Target, immunity protein 63 domain-containing protein from Pseudomonadota: MTKIVQAVNAMISNPDKIKSVVPNGQEFFFIYKDKYKWSILKNEQEDYLLFYYAESMDLDEIINLSNSNWQHLNFIKYAVSEIRTREAAESFSELYTVVSEKAYGIDEMFKDIIADMDEDLPF

Starting design, a 67-residue minibinder: NSEFRKKLKEFEEQVLEMMKKSKDPEFMMMAMEALQMIEKAEPNKEDVDKVEKFVHNLEVQLAKEQQ

Structure prediction before any mutation:
């Protein structure tokens, strides 16, 4: 198992550490452990692409860079099609699901609705 | 290198197709920049990954225009 797949599995296992999720088209930008800036997307070929940004700038600045500045942005791309393992495919797909659900507030929606059950408790 | 050259050609075709769908001058300027990046790109992972990211950003801009 490659180090990137191990890191993705750790992120999946610690979803509360996945924060600041921002959609930009079909791409989701996020921060892990308040430090590591990432984005993940699924392309037209059903490949999962994960980007790590080795930048000191904020995630919002990375998202809003001009086209000319993209040429100088430092990132590392990891792709399921490059790793070519079932483990990578499963892990990257799961990370995409977790991050996309956070972006759309699905976790918060479920928490709010389910909290109605606690309102019926006799305490 | 032939795999990277193939990807660069595919991205070039993708940019040209997007240009047919847009009427926005700002998008056209960005698309021309993408074509210039593709022309200058070396057939290696680093350059191809940067082209891929730029083309993805073009797709996002086109989608916003279509709404």
């Amino acid at each position: 198992m490659t180090k990137i797949v191990q890191a993705v599995n750790a992120m999946i296992s610690n979803p509360d550490k996945i924060k600041s999720v921002v959609p930009n088209g079909q791409e989701f930008f996020f921060i892990y452990k308040d430090k590591y800036k990432w984005s993940i997307l699924k392309n037209e070929q059903e490949d999962y692409l994960l980007f790590y940004y080795a930048e000191s700038m904020d995630l919002d600045e990375i998202i809003n860079l001009s086209n000319s500045n993209w040429q100088h942005l430092n990132f590392i791309k990891y792709a399921v099609s490059e790793i070519r393992t079932r483990e990578a495919a499963e892990s990257f797909s799961e990370l995409y699901t977790v991050v996309s659900e956070k972006a759309y507030g699905i976790d918060e929606m479920f928490k709010d609705i389910i909290a109605d059950m606690d309102e019926d408790l006799p305490f | 290198n032939s795999e990277f050259r193939k990807k660069l050609k595919e991205f070039e075709e993708q940019v040209l197709e997007m240009m047919k769908k847009s009427k926005d001058p700002e998008f056209m300027m960005m698309a021309m920049e993408a074509l210039q990046m593709i022309e200058k790109a070396e057939p290696n992972k680093e350059d191809v990954d940067k082209v891929e990211k730029f083309v993805h950003n073009l797709e996002v801009q086109l989608a916003k225009e279509q709404q």

The site centres on target strands bearing L41, F51, Y53 and F75, flanked by the charged E27 and K77. Neighbouring helices contribute N67, W70, Q71 and E82, and a loop supplies E44. The binder meets this surface mainly through its third helix. All structures and outcomes here come from a prediction model, and real binding may differ.

Each trial alters the best design so far and is judged against it. Substituted positions belong to the binder, and the residues they touch belong to the target.

Trial 1. Binder E52 forms a salt bridge with K77, and F54 rests on N67 and W70. Binder K53 pairs with E27, hydrogen-bonds to Y53 and lies against F51, W70 and F75. How would E to V at position 52, K to V at 53 and F to Y at 54 change engagement?

Result: Predicted engagement weakens greatly, and the binder cannot be placed reliably. Valine can form neither salt bridge, a plausible cause, though no substitution is isolated.

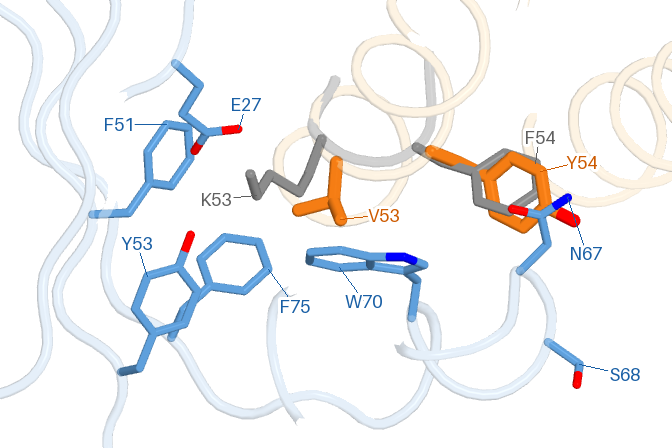
K to V at 53 and F to Y at 54, overlaid on the earlier pose near target E27, F51 and W70, with old side chains gray, new ones orange and target residues blue. Here and below, any dashes link polar atoms that lie close in one sampled model; some don't hold up in repeat predictions, and the text doesn't count them.

Trial 2. Binder K7, in the first helix, has no steady target contact. Does K to G at position 7 hurt or help binding?

Result: It hurts predicted binding badly, leaving no trustworthy pose. Contacts do not explain this, but flexible glycine may destabilise the helix.

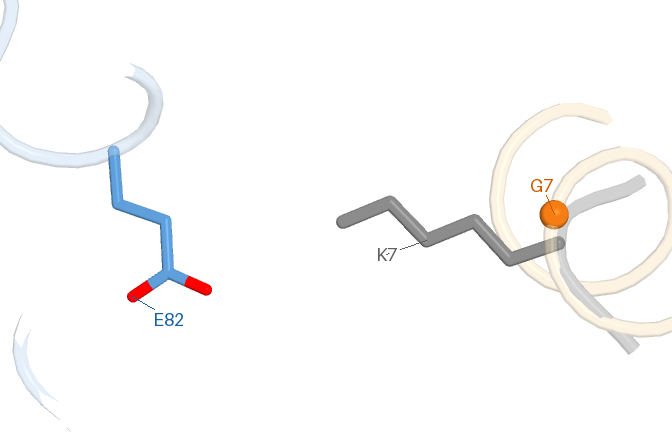
K to G at 7, overlaid on the earlier pose near target E82.

Trial 3. Binder M37, in the second helix, touches Q71, K50 touches F75, and K53 reaches E27 across the aromatic residues. Do M to E at position 37, K to Y at 50 and K to R at 53 favour or disfavour binding?

Result: They strongly disfavour predicted binding, and the pose becomes uncertain. This trial alone cannot assign the blame.

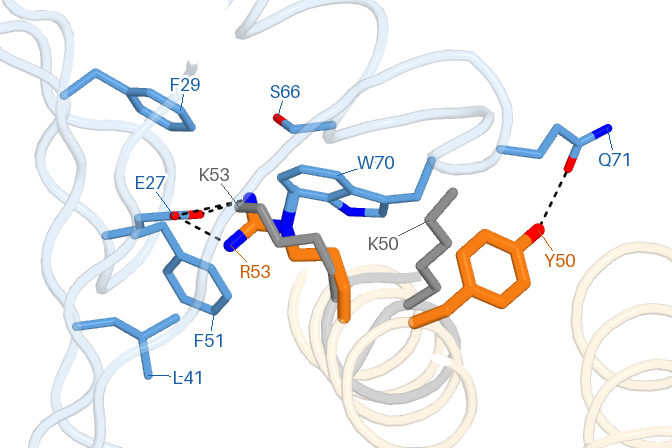
K to R at 53 and K to Y at 50, with target E27, F51 and W70.

Trial 4. Can K to R at position 53 alone, beside E27 and the aromatic residues, be regarded as beneficial?

Result: Yes, predicted engagement improves, and this becomes the best design so far. Arginine keeps all of lysine's partners, and its flat, charged tip may suit the rings better. The previous loss therefore probably involves position 37, position 50 or both.

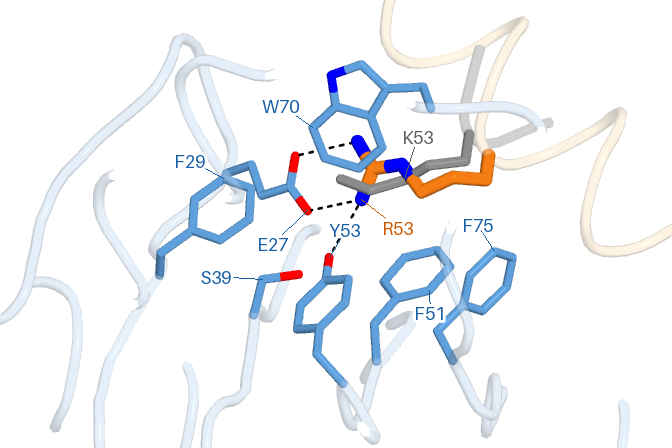
K to R at 53, with target E27, F51, Y53, W70 and F75.

Trial 5. Binder H56, on the third helix, lies against L41. If we change H to L at position 56, do we lose affinity?

Result: No, predicted affinity rises greatly, and leucine is carried forward. It touches F51 as well as L41, although binder K50 leaves F75. A nonpolar side chain likely fits this greasy patch better than polar histidine.

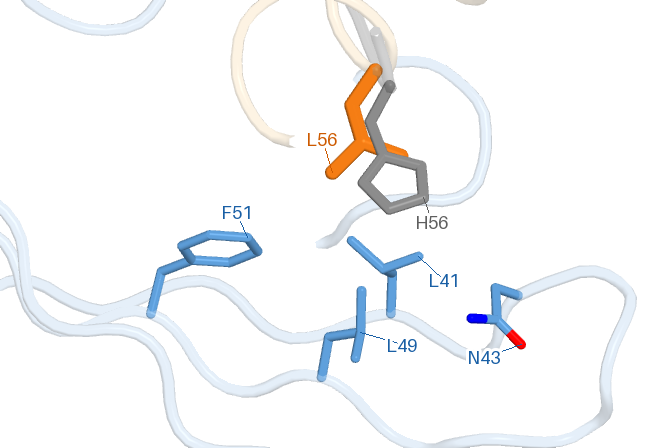
H to L at 56, with target L41, L49 and F51.

Trial 6. Binder L56 sits against L41 and F51. How would L to R at position 56 change engagement?

Result: Modelled engagement weakens sharply. Arginine keeps L41 but loses F51, and binder E59 now lies near the like-charged E44. Placing a charge on the hydrophobic patch is probably costly.

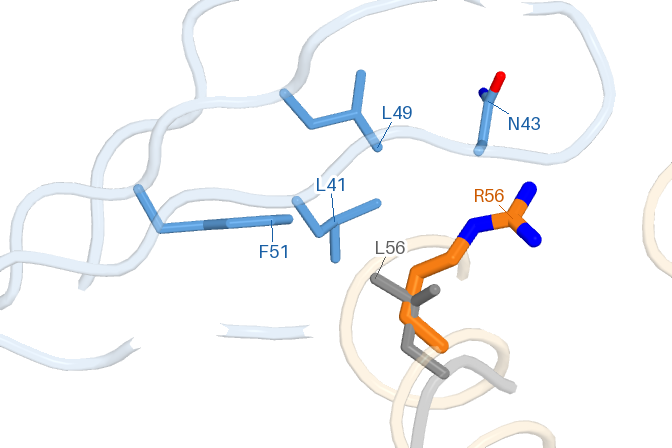
L to R at 56, with target L41, L49 and F51.

Trial 7. Binder K7 only grazes E82, R53 joins E27 to the aromatic cluster, and L56 covers L41 and F51. Do K to H at position 7, R to K at 53 and L to F at 56 hurt or help?

Result: They hurt predicted binding considerably. H7 has no steady partner, K53 keeps E27 but loses W70 and Y53, and F56 loses F51. Shape may matter at 56 alongside hydrophobicity, but the three effects cannot be separated.

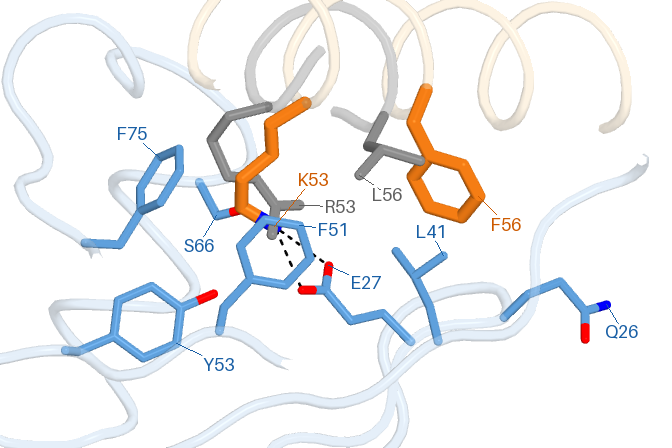
R to K at 53 and L to F at 56, with target E27, L41 and F51.

Trial 8. Binder K45 pairs with E82 and hydrogen-bonds to the backbone of K77. Does K to E at position 45 favour or disfavour binding?

Result: It heavily disfavours predicted binding. Both interactions vanish, and glutamate sits near the negative E82. Attraction has likely turned into repulsion.

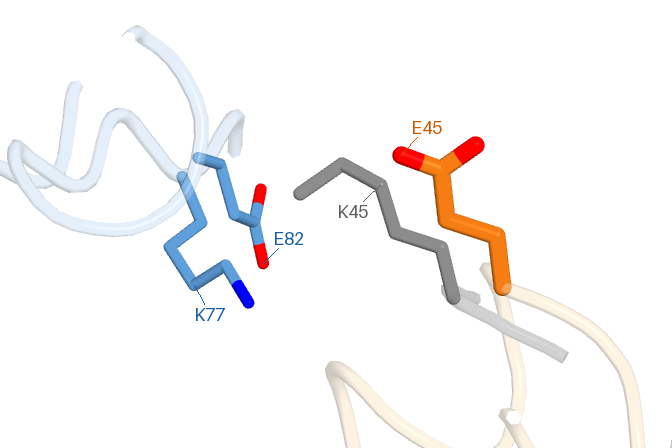
K to E at 45, with target K77 and E82.

Trial 9. Late in the third helix, binder N57 touches W70, E59 has no steady partner, and V60 touches N24. Are N to F at position 57, E to K at 59 and V to T at 60 beneficial?

Result: Yes, predicted engagement improves, and all three are carried forward. F57 lies on N67 and W70, K59 forms a salt bridge with E44, and T60 touches N24 and G25. Elsewhere, binder K7 pairs with E82 and binder K64 hydrogen-bonds to N24. Better charge matching and wider packing may both contribute.

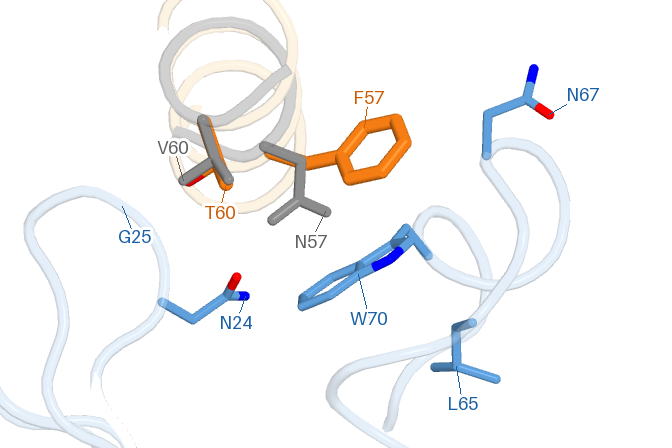
N to F at 57 and V to T at 60, with target N24, G25, N67 and W70.

Trial 10. Binder E33 hydrogen-bonds to N67 and Q71, M37 touches Q71, and E52 pairs with K77. If we change E to R at position 33, M to F at 37 and E to K at 52, do we lose affinity?

Result: Yes, expected affinity falls steeply, and no dependable pose emerges. Lysine at 52 could repel K77, though the other substitutions may also matter.

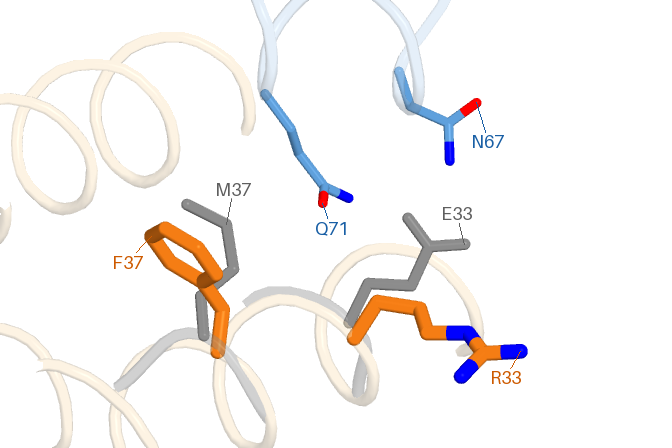
E to R at 33 and M to F at 37, overlaid on the earlier pose near target N67 and Q71.

Trial 11. Binder F57 lies on N67 and W70. How would F to Y at position 57 change engagement?

Result: Predicted engagement is essentially unchanged, so phenylalanine stays. Tyrosine keeps the packing and adds a hydrogen bond to the backbone of N67. That bond may merely replace one with water.

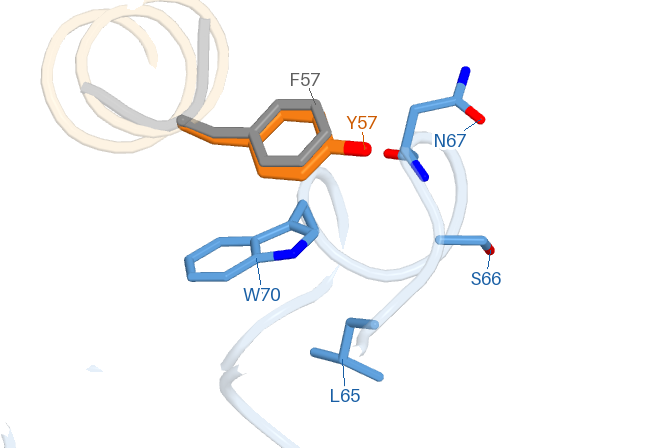
F to Y at 57, with target N67 and W70.

Trial 12. Binder M37 touches Q71, while E52 and K59 pair with K77 and E44 respectively. Do M to I at position 37, E to W at 52 and K to H at 59 hurt or help?

Result: They hurt predicted binding severely, with no convincing placement. Lost charge pairing and tryptophan's bulk are possible causes, neither tested alone.

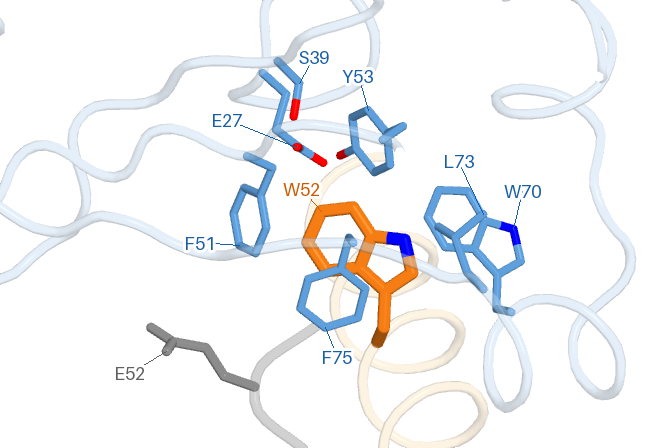
E to W at 52, overlaid on the earlier pose near target F51, Y53 and F75.

Trial 13. Binder R53 pairs with E27, F54 rests on N67, W70 and Q71, and K59 pairs with E44. Do R to M at position 53, F to E at 54 and K to M at 59 favour or disfavour binding?

Result: They greatly disfavour modelled binding, and the pose is unresolved. The methionines cannot form salt bridges, and glutamate replaces a ring beside W70. Any of these could contribute.

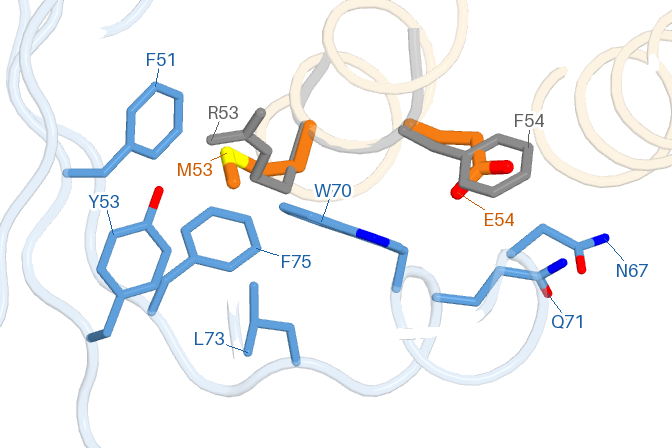
R to M at 53 and F to E at 54, overlaid on the earlier pose near target F51, N67 and W70.

Trial 14. Binder D49 touches F75 and forms a salt bridge with K77, but lies near the like-charged E82. Is D to V at position 49 beneficial?

Result: No, it is predicted to be detrimental. Valine still touches F75 and K77, but the salt bridge goes. Binder K7 also loses E82, and binder K45 loses its backbone hydrogen bond. Aspartate probably helps organise this charged network.

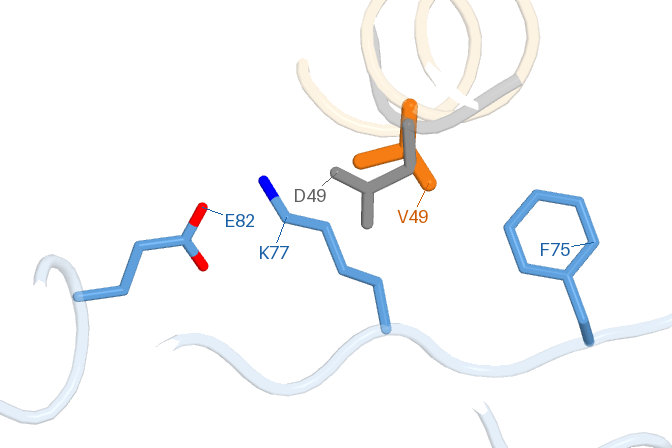
D to V at 49, with target F75, K77 and E82.

Trial 15. Binder E12, in the first helix, has no steady target contact. If we change E to K at position 12, do we lose affinity?

Result: No, predicted affinity is about the same, and glutamate stays. Lysine finds no partner either, so the position seems too remote for its charge to matter.

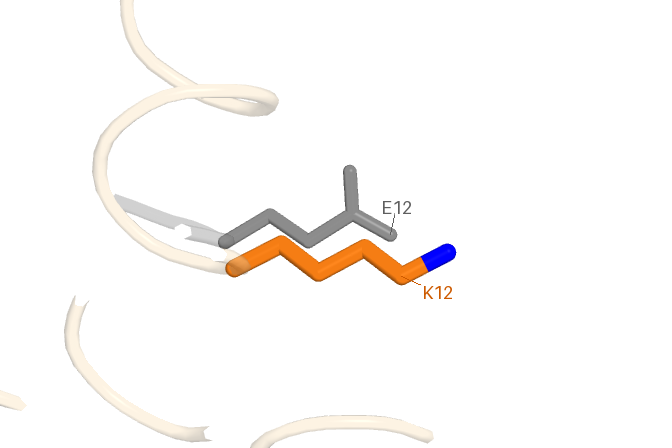
E to K at 12, with no target residue close enough to draw.

Trial 16. Binder F57 contacts N67 and W70. How would F to L at position 57 change engagement?

Result: Computed engagement hardly changes, and phenylalanine is retained. Leucine loses N67 but keeps W70, suggesting that covering W70 does not require a ring.

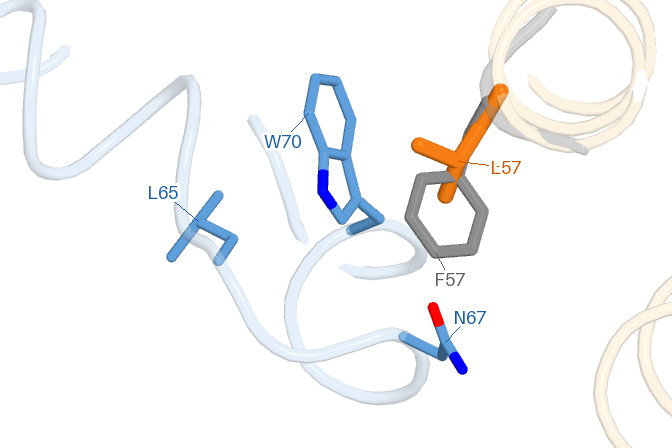
F to L at 57, with target L65, N67 and W70.

Trial 17. Binder R53 pairs with E27, hydrogen-bonds to Y53 and lies among F51, W70 and F75. Does R to Q at position 53 hurt or help?

Result: It hurts predicted binding greatly. Neutral glutamine keeps the packing and hydrogen bond but loses the salt bridge, which points to the positive charge as crucial.

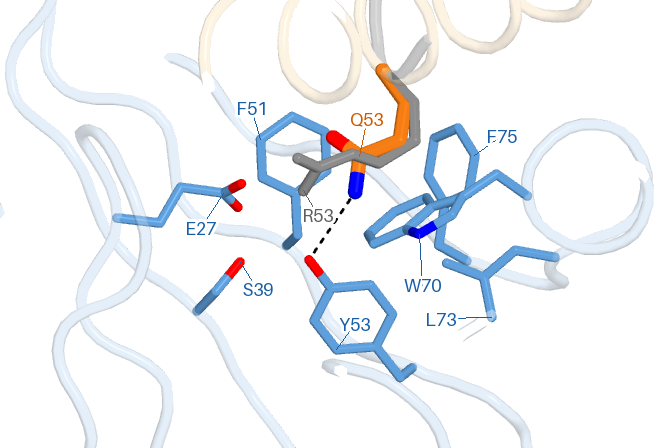
R to Q at 53, with target E27, F51, Y53 and W70.

Trial 18. Binder R53 again starts with those partners. Does R to K at position 53 favour or disfavour binding?

Result: It does neither appreciably in the prediction, so arginine stays. Lysine keeps the salt bridge, hydrogen bond and aromatic packing, though some contacts elsewhere lapse. Arginine's advantage in trial 4 apparently depends on the surrounding design.

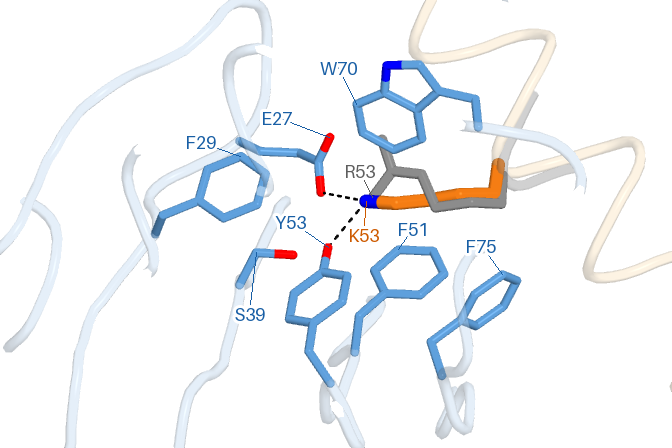
R to K at 53, with target E27, F51, Y53 and W70.

The best design overall comes from trial 9. It carries R53, L56, F57, K59 and T60, and is predicted to bind far better than the start, with a confidently modelled interface.

Final design: NSEFRKKLKEFEEQVLEMMKKSKDPEFMMMAMEALQMIEKAEPNKEDVDKVERFVLFLKTQLAKEQQ

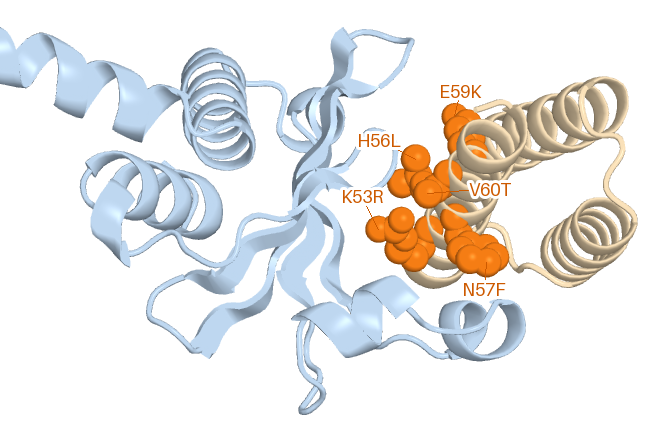
The final complex, with the target pale blue, the binder pale orange and side chains that differ from the start as orange spheres.

For this target, the predictions favour a binder helix with a nonpolar centre and matched charges around it. Binder position 53 needs a long, positive side chain that crosses the target's aromatic cluster to reach E27. Position 56 does best with leucine against L41 and F51, while 57 accepts phenylalanine, tyrosine or leucine over W70. Lysine at 45 suits target E82, and aspartate at 49 suits target K77. Glutamate at 52, phenylalanine at 54, lysine at 59 and threonine at 60 also belong to the favoured interface, but are only tested in combinations.

The predictions argue against a neutral residue at binder position 53, arginine at 56, an acid at 45, valine at 49 and glycine at 7.